The target was a fimbrial protein from Salmonella enterica.

Target sequence: MMRNLKYKSCFWLWLLICSGAVLPASAADLQVQVSNPRPTCEISFDGKDSLTYPIGTIARNSVMKHMPFTLRIDCKGTSAVKTALTARNVTGSLQGGDDSVMMLVEGQTVANAPMLWLEKSNNQRVKLTGLQSDAFCSRNDTSDSVPNICQLKPVTSVAPNSPTGNIAVTVLFDIFYT

Starting antibody Fv, numbered sequentially along each chain: VH: QVQLQESGPGLVAPSQSLSITCTVSGFSLTSYNVNWVRQPPGKGLEWLGMIVEDDEKFYNSALKSRLSISKDNSKSQVFLKMNSLHTDDTARYYCAREDGSGFDYWGQGTTVTVSS VL: DIVLTQSPASLSASVGETVTITCRASGNILNHLAWYQQKQGKSPQLLVYYASNLRDGVPSRFSGSGSGTQYSLKINSLQPDDFGSYYCQHSYLAPYTFGGGTKLEIK

The predicted pose of the binder on its target:
Amino acid sequence: MMRNLKYKSCFWLWLLICSGAVLPASAADLQVQVSNPRPTCEISFDGKDSLTYPIGTIARNSVMKHMPFTLRIDCKGTSAVKTALTARNVTGSLQGGDDSVMMLVEGQTVANAPMLWLEKSNNQRVKLTGLQSDAFCSRNDTSDSVPNICQLKPVTSVAPNSPTGNIAVTVLFDIFYT
Amino acid sequence: QVQLQESGPGLVAPSQSLSITCTVSGFSLTSYNVNWVRQPPGKGLEWLGMIVEDDEKFYNSALKSRLSISKDNSKSQVFLKMNSLHTDDTARYYCAREDGSGFDYWGQGTTVTVSS
Amino acid sequence: DIVLTQSPASLSASVGETVTITCRASGNILNHLAWYQQKQGKSPQLLVYYASNLRDGVPSRFSGSGSGTQYSLKINSLQPDDFGSYYCQHSYLAPYTFGGGTKLEIK
């Protein structure tokens, strides 16, 4: 990861920025993984079955809400199926309250890493435990004509002392059949 | 061995400026952050500001207009400047190293008295 | 600014007792909390970082806990060397702030 943009230089920034301070920043990615344990239902992320969500540049000393992404469950057949989602972190370190994760910095676990959580449409945080008791986005009648649609908003928190670098975390979503 | 040592003027008149130097050894200022903290006599700790390894700076909100932090990596020195001194600025001034795991090494501090 | 409220402000205890000092934050600080010990006439010393991680060399009778807005430092089996002042401090967002301190005195 290069820190070249922070040094008050407008090298290829000459096209965009001619004044003001250039603050150092970290680029961050949320990796979304999905699991489909029942072949008659499928889960997709913004229309794809797996995706990198590019959070983009995040600054130290910030709490930022990012554009929502959509998880969608489509089930084959006309019979209604009760579906919900569970989520768990695959990488990073789950923090107290089980609803936030410390992200990897340059692929490494560090104590002051940026943190990430996911907000539901009601602004409550998703528990990242993978437990059925922590399931969210429930729908009683998912079928070939009635999808289960869930929007989540990533939120990042970056302390003033957080290291810079490439930041990433992987979250796995599973369909829970209630 | 990690060491930090503050060097300051001791006695300063009100309305003047304070300059304190923190000289460090045993680590590189390009790898660690340095925080400034003060403690008035008989009182608690007050955070003044920090300089991050890549020169980003953050300051105490109430003091921001009077504070300036800078460093010289090649000399292993961090500088604190405070303008428009008041007698309330009388305190022991510390610099401390931080690597994201709290302030793990502190200088012994230097006492600054602001009086006429 | 996040305000940290420590309680109690002072505490008397005997060698061998267990004491708990609390630190309440005015907003969620996501475990970005450290604890420091300061003995009379000395610089502060880091005990705990990120709410619950003990600094290397700190005796295991010290422990930090908490999350969100509520944090605690517990000292089991007090030793004579444990008397002094204790401060919590957050590093969640700038500005950093310290709690008001807790003076721990021998009874």
């Amino acid at each position: 990861m290069m820190r070249n943009l922070k040094y008050k230089s407008c090298f290829w920034l000459w096209l965009l920025i001619c004044s003001g301070a250039v603050l150092p920043a970290s680029a961050a990615d949320l990796q979304v993984q999905v699991s489909n344990p029942r072949p008659t239902c499928e889960i997709s992320f913004d229309g794809k079955d797996s995706l990198t969500y590019p959070i983009g540049t995040i600054a130290r000393n910030s709490v930022m809400k990012h554009m929502p992404f959509t998880l969608r469950i489509d089930c084959k057949g006309t019979s209604a199926v009760k579906t919900a989602l569970t989520a768990r972190n695959v990488t990073g370190s789950l923090q107290g309250g089980d609803d936030s994760v410390m992200m990897l910095v340059e692929g490494q676990t560090v104590a002051n890493a940026p943190m990430l959580w996911l907000e539901k449409s009601n602004n409550q945080r998703v528990k990242l435990t993978g437990l059925q008791s922590d399931a969210f986005c429930s729908r009683n009648d998912t079928s070939d004509s009635v999808p289960n649609i869930c929007q989540l908003k990533p939120v990042t928190s970056v302390a003033p002392n957080s290291p810079t670098g490439n930041i990433a975390v992987t979250v796995l979503f599973d369909i829970f059949y209630t | 061995q990690v060491q930090l040592q503050e060097s300051g003027p001791g006695l300063v008149a009100p309305s003047q400026s304070l300059s304190i130097t923190c000289t460090v050894s045993g680590f590189s200022l390009t790898s660690y952050n340095v925080n400034w903290v003060r403690q008035p006599p008989g009182k608690g700790l007050e955070w003044l500001g920090m300089i991050v390894e890549d020169d980003e700076k953050f300051y105490n909100s109430a003091l921001k207009s009077r504070l300036s932090i800078s460093k010289d990596n090649s000399k292993s020195q961090v500088f604190l400047k405070m303008n428009s001194l008041h007698t309330d600025d009388t305190a022991r001034y510390y610099c401390a190293r931080e690597d994201g795991s709290g302030f793990d090494y502190w200088g012994q501090g230097t006492t600054v008295t602001v009086s006429s | 600014d996040i305000v940290l409220t420590q309680s109690p402000a002072s505490l008397s205890a005997s060698v061998g007792e267990t004491v708990t000092i609390t630190c309440r934050a005015s907003g969620n600080i996501l475990n970005h909390l450290a604890w420091y010990q300061q003995k009379q006439g000395k610089s502060p010393q880091l005990l705990v970082y990120y709410a619950s991680n003990l600094r290397d060399g700190v005796p295991s009778r010290f422990s930090g806990s908490g999350s969100g807005t509520q944090y605690s430092l517990k000292i089991n089996s007090l030793q004579p060397d444990d008397f002094g002042s204790y401060y919590c401090q957050h590093s969640y967002l700038a500005p950093y702030t310290f709690g008001g301190g807790t003076k721990l005195e021998i009874k």

All structures and binding effects described here were computed, not measured.

## Mutant 1

Heavy-chain Asn33→Asp with light-chain His32→Lys improved predicted binding over the starting design. Both original residues had only grazed the target. Asp33 formed a salt bridge with target Arg3 and a hydrogen bond to Asn161, while Lys32 hydrogen-bonded to target Asn112. These polar contacts plausibly explained the gain, though packing also shifted nearby. This mutant became the reference.

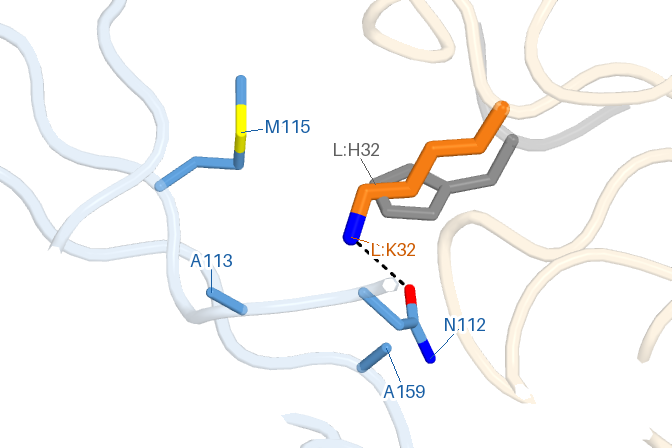
Light-chain His32→Lys near target Asn112, Met115 and Ala159, with the old side chain gray, the new one orange and target residues blue. In every panel, a dashed line is a polar contact in that particular model; the description keeps to bonds found in a majority of the models.

## Mutant 2

Heavy-chain Ser31→Arg, Tyr32→Phe and Glu98→Arg, together with light-chain Tyr96→His, were predicted to weaken binding sharply. No reliable pose emerged. Ser31 and Tyr32 had been peripheral, but Glu98 had hydrogen-bonded to target Asn161 and Tyr96 had packed against target Pro160, making those two replacements the likelier causes.

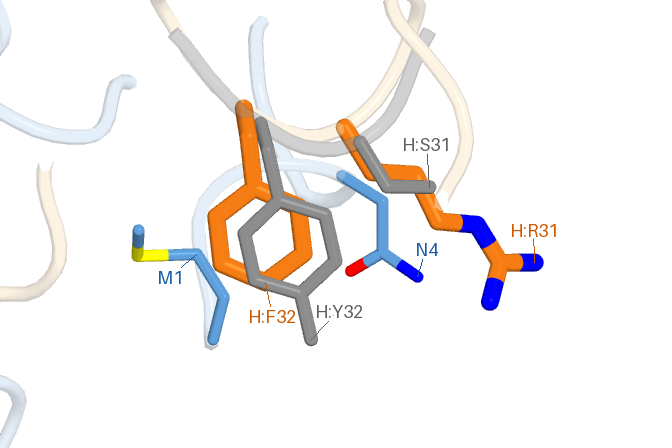
Heavy-chain Ser31→Arg and Tyr32→Phe, overlaid on the reference pose near target Met1 and Asn4.

## Mutant 3

With heavy-chain Phe58→Thr and light-chain Tyr92→Phe, predicted binding was essentially unchanged. The smaller Thr58 gave up most of the ring's packing on target Asn61 and Pro160, and heavy-chain Glu53 lost its salt bridge to target Arg60. Phe92 settled more closely against target Val63, perhaps compensating. Neither mutation was kept.

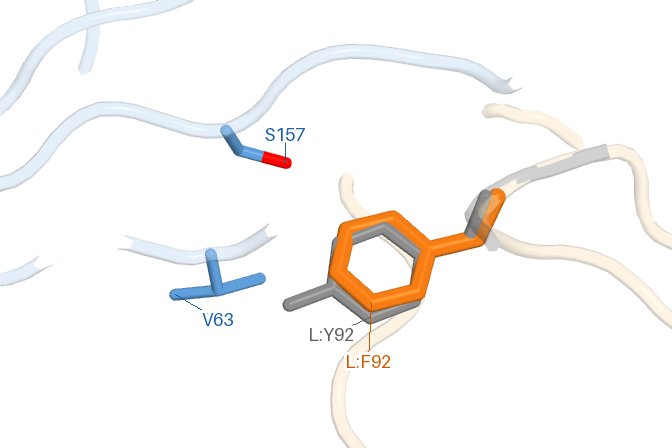
Light-chain Tyr92→Phe beside target Val63 and Ser157.

## Mutant 4

Heavy-chain Tyr32→His and light-chain Leu93→Phe greatly reduced predicted binding and left the pose uncertain. Tyr32 had merely brushed target Met1, whereas Leu93 had lain against target Asn61, Ser62 and Val63. A rigid ring may have fitted that strand poorly, although it was not tested alone.

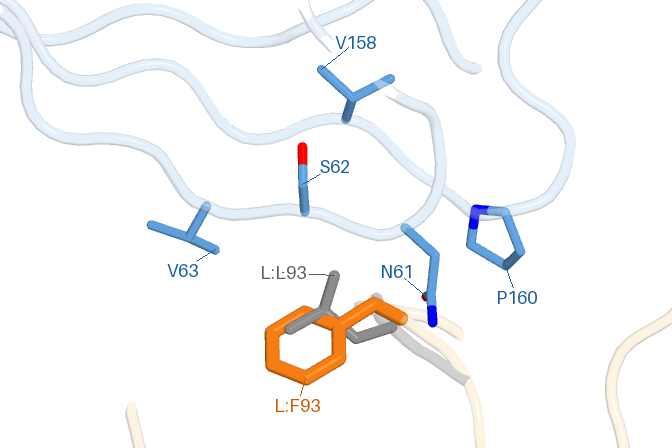
Light-chain Leu93→Phe among target Asn61, Ser62, Val63 and Pro160.

## Mutant 5

Predicted binding stayed about level after heavy-chain Asp99→Glu and light-chain Ser91→Gly. The old side chains had made glancing contact with target Met1 and Ala159, respectively, and the new residues made no lasting contact. Both positions appeared to contribute little, and the reference was retained.

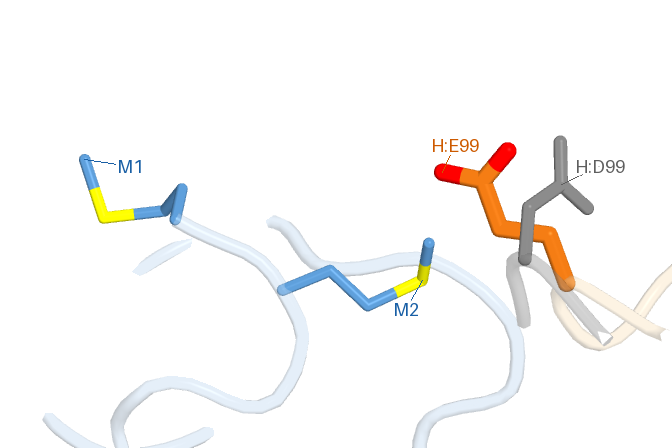
Heavy-chain Asp99→Glu near target Met1 and Met2.

## Mutant 6

Heavy-chain Asp33→Trp plus light-chain Tyr96→Pro was predicted to weaken binding severely. The antibody could not be placed with confidence. Tryptophan removed the carboxylate that had engaged target Arg3 and Asn161, and proline removed the ring lying on target Pro160. Either loss could have been responsible.

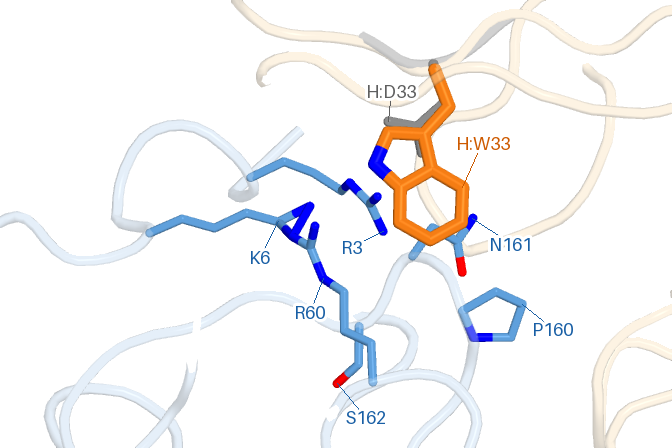
Heavy-chain Asp33→Trp, overlaid on the reference pose near target Arg3, Pro160 and Asn161.

## Mutant 7

Light-chain Tyr92→Asp and Tyr96→His lowered predicted binding by a wide margin, with no dependable pose. Asp92 introduced a charge where tyrosine had skimmed the largely nonpolar target Val63, Ala159 and Pro160. His96 offered target Pro160 a smaller, more polar ring. Every replacement of Tyr96 had now accompanied a steep decline, though always alongside other mutations.

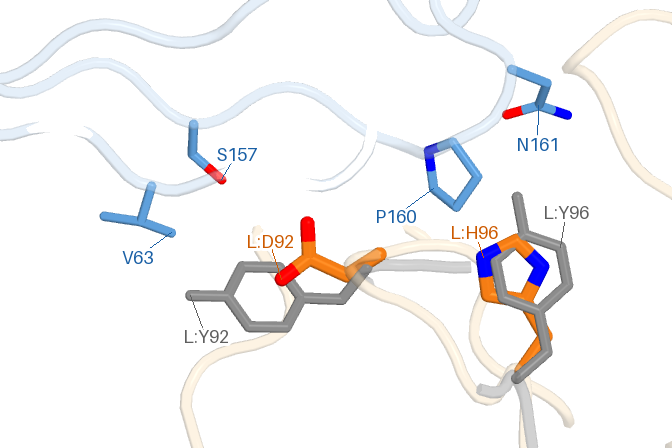
Light-chain Tyr92→Asp and Tyr96→His near target Val63, Ser157, Pro160 and Asn161.

## Mutant 8

Light-chain Tyr92→Val and Ala94→Val were predicted to strengthen binding. Val94 kept the backbone hydrogen bond to target Asn61 and the packing on Pro160, and added packing on Asn61. Val92, like the tyrosine, touched the target only lightly, along Ser157 to Pro160. The compact nonpolar pair may have fitted better, even though heavy-chain Met50 lost its packing on target Pro160 and heavy-chain Glu53 its salt bridge to target Arg60. This became the reference.

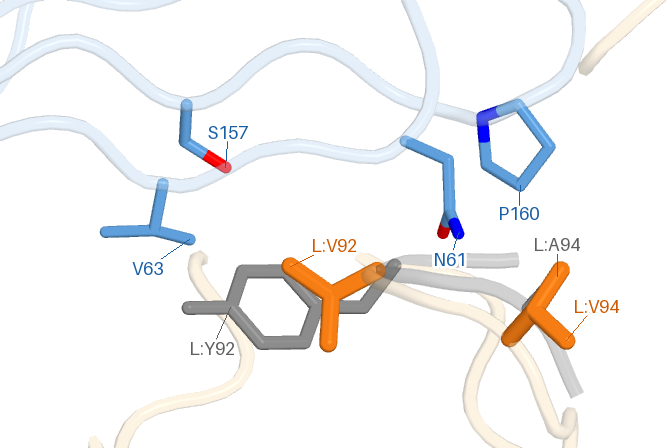
Light-chain Tyr92→Val and Ala94→Val beside target Asn61, Val63, Ser157 and Pro160.

## Mutant 9

After heavy-chain Phe58→Leu and Glu98→Asn, predicted binding was much reduced and the pose was unresolved. Phe58 had covered target Asn61 and Pro160, but threonine had been tolerated there in mutant 3. Suspicion therefore fell more on Asn98, which was shorter than glutamate, uncharged, and perhaps unable to keep the hydrogen bond to target Asn161.

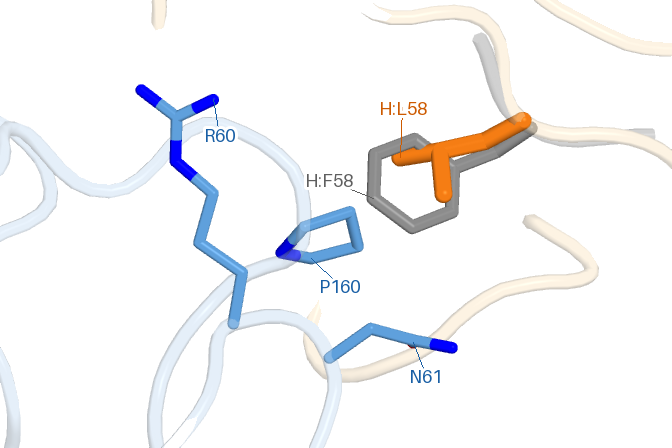
Heavy-chain Phe58→Leu near target Arg60, Asn61 and Pro160.

## Mutant 10

Heavy-chain Val52→Ala combined with light-chain Leu30→Phe caused a large drop in predicted binding. No convincing complex formed. Val52 had packed on target Asn161, and Leu30 on target Met115 and Trp117. Alanine may have left a gap, or phenylalanine may have crowded its hydrophobic patch.

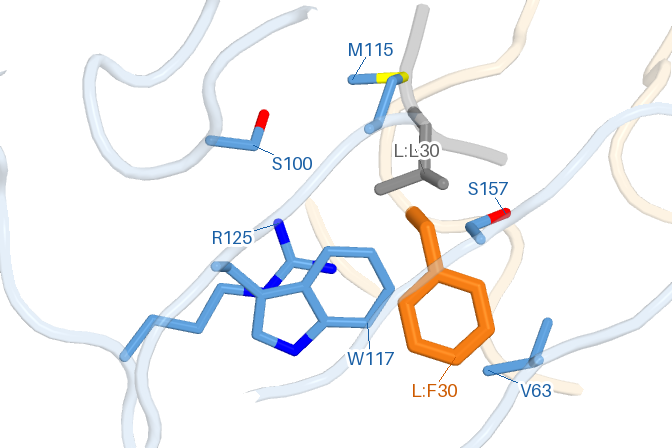
Light-chain Leu30→Phe near target Met115, Trp117 and Arg125.

## Mutant 11

Heavy-chain Asp33→Met and light-chain Asn31→Val were predicted to weaken binding greatly, leaving the antibody's placement in doubt. In this reference, Asp33 had hydrogen-bonded to target Asn161 and Asn31 had rested against target Gly96. Both replacements were nonpolar, and methionine was a poor substitute for a hydrogen-bonding carboxylate.

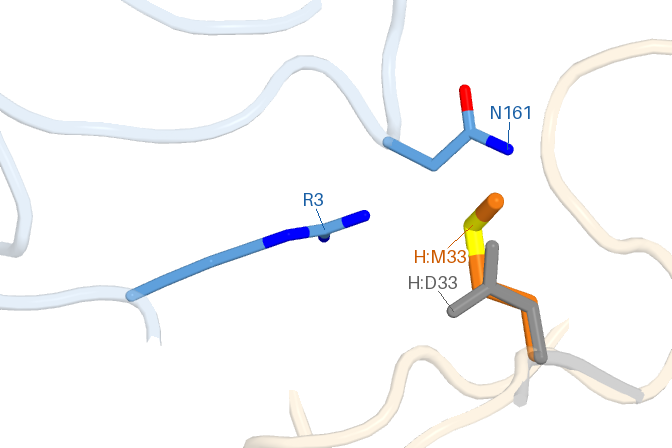
Heavy-chain Asp33→Met, overlaid on the reference pose near target Arg3 and Asn161.

## Mutant 12

Light-chain Asn31→Pro and Val92→Gln substantially reduced predicted binding. Pro31 packed on target Met115 in place of Gly96, while Gln92 gained packing on target Val63 and a hydrogen bond to Ser157. These contacts did not explain the decline. Proline may have strained its loop, or glutamine may have been costly to bury.

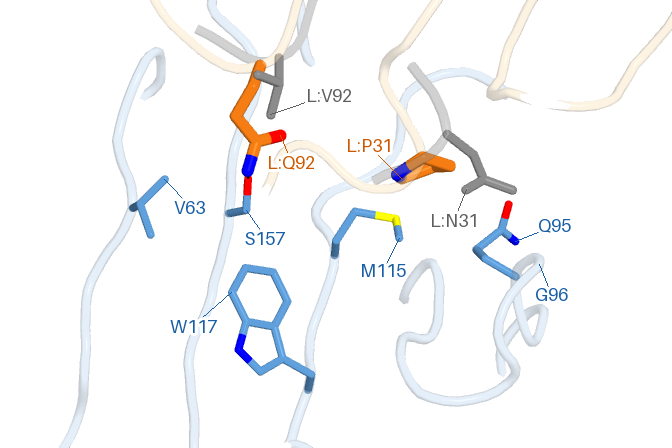
Light-chain Asn31→Pro and Val92→Gln near target Val63, Gly96, Met115 and Ser157.

## Mutant 13

With heavy-chain Asp33→Ala and Val52→Ile and light-chain Val92→Arg and Val94→Ala, predicted binding fell steeply. Ala33 lost the hydrogen bond to target Asn161, and Arg92 brought a charge near target Val63 and Trp117 without finding a partner. Ala94 kept only its backbone hydrogen bond, while Ile52 added packing on target Arg60. That arginine traded a salt bridge with heavy-chain Glu56 for one with Glu53. Ala33 and Arg92 seemed the likeliest liabilities.

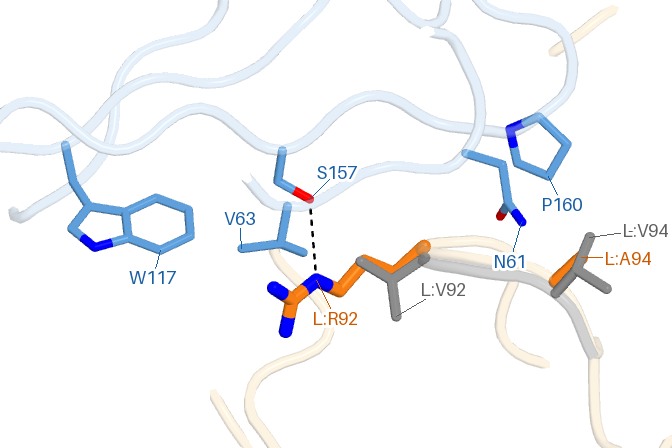
Light-chain Val92→Arg and Val94→Ala near target Asn61, Val63, Trp117 and Pro160.

## Mutant 14

Heavy-chain Val52→Leu and Glu53→Lys, with light-chain Leu30→Ile and Val94→Ala, improved predicted binding. The longer Leu52 packed on target Arg60 as well as Asn161, and heavy-chain Met50 shifted from target Asn161 to Pro160. The other changes shed contacts: Lys53 lost the glutamate's packing on target Arg3, Ile30 kept target Met115 but not Trp117, and Ala94 lost packing on target Asn61 while retaining its backbone hydrogen bond. Leu52 was a plausible contributor, but Ile52 had reached the same residues in mutant 13, so the contacts did not settle the cause. All four mutations were kept.

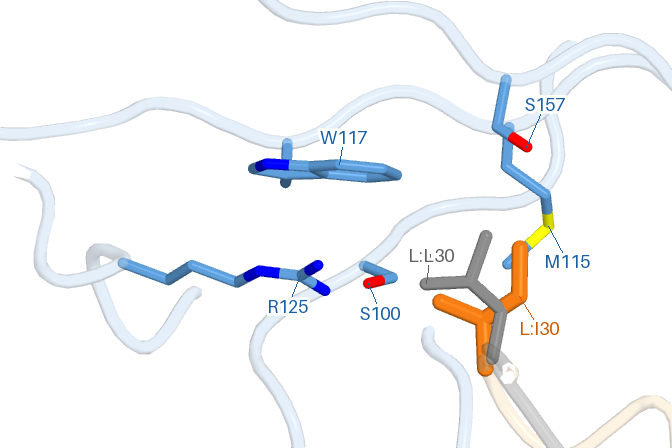
Light-chain Leu30→Ile near target Met115, Trp117 and Arg125.

## Final design

Mutant 14 was the best overall, with predicted binding far stronger than at the start and an interface modelled with moderate confidence. It carried heavy-chain Asn33→Asp, Val52→Leu and Glu53→Lys, and light-chain Leu30→Ile, His32→Lys and Tyr92→Val.

Final sequence: VH: QVQLQESGPGLVAPSQSLSITCTVSGFSLTSYDVNWVRQPPGKGLEWLGMILKDDEKFYNSALKSRLSISKDNSKSQVFLKMNSLHTDDTARYYCAREDGSGFDYWGQGTTVTVSS VL: DIVLTQSPASLSASVGETVTITCRASGNIINKLAWYQQKQGKSPQLLVYYASNLRDGVPSRFSGSGSGTQYSLKINSLQPDDFGSYYCQHSVLAPYTFGGGTKLEIK

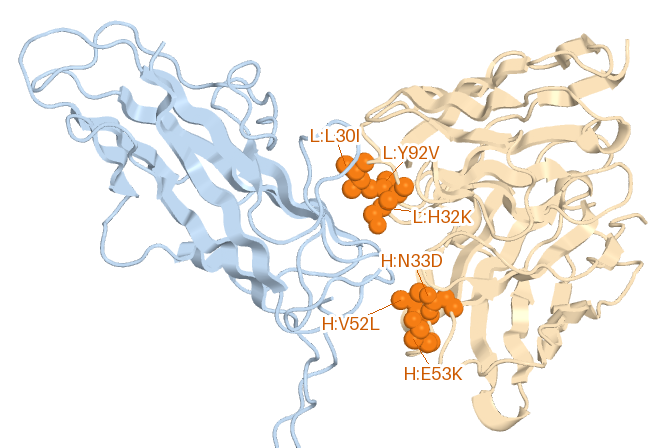
The final complex, with the target pale blue, the antibody pale orange and side chains differing from the start as orange spheres.

## What the predictions favored

The interface centered on target Pro160 and Asn161 and the stretch from Arg60 to Val63. The predictions favored carboxylates at heavy-chain 33 and 98 to hydrogen-bond with target Asn161, and hydrophobic cover for target Pro160 from light-chain Tyr96 and heavy-chain Met50 and Phe58, the last apparently replaceable. Target Arg60 was met by the acidic heavy-chain Asp54 and Glu56, with Leu52 packed alongside; an acid at heavy-chain 53 was dispensable.

On the light chain, the predictions favored leucine at 93 along target Asn61 to Val63, alanine or valine at 94 with its backbone bonded to target Asn61, and a hydrophobic residue such as valine at 92. Leucine or isoleucine at 30 suited target Met115, and lysine at 32 reached target Asn112.

Large predicted losses accompanied nonpolar residues at heavy-chain 33, replacement of heavy-chain Glu98 or light-chain Asn31 or Tyr96, phenylalanine at light-chain 30 or 93, and charged or strongly polar residues at light-chain 92. These looked best avoided, although no mutation was tested alone and each preference remained an inference.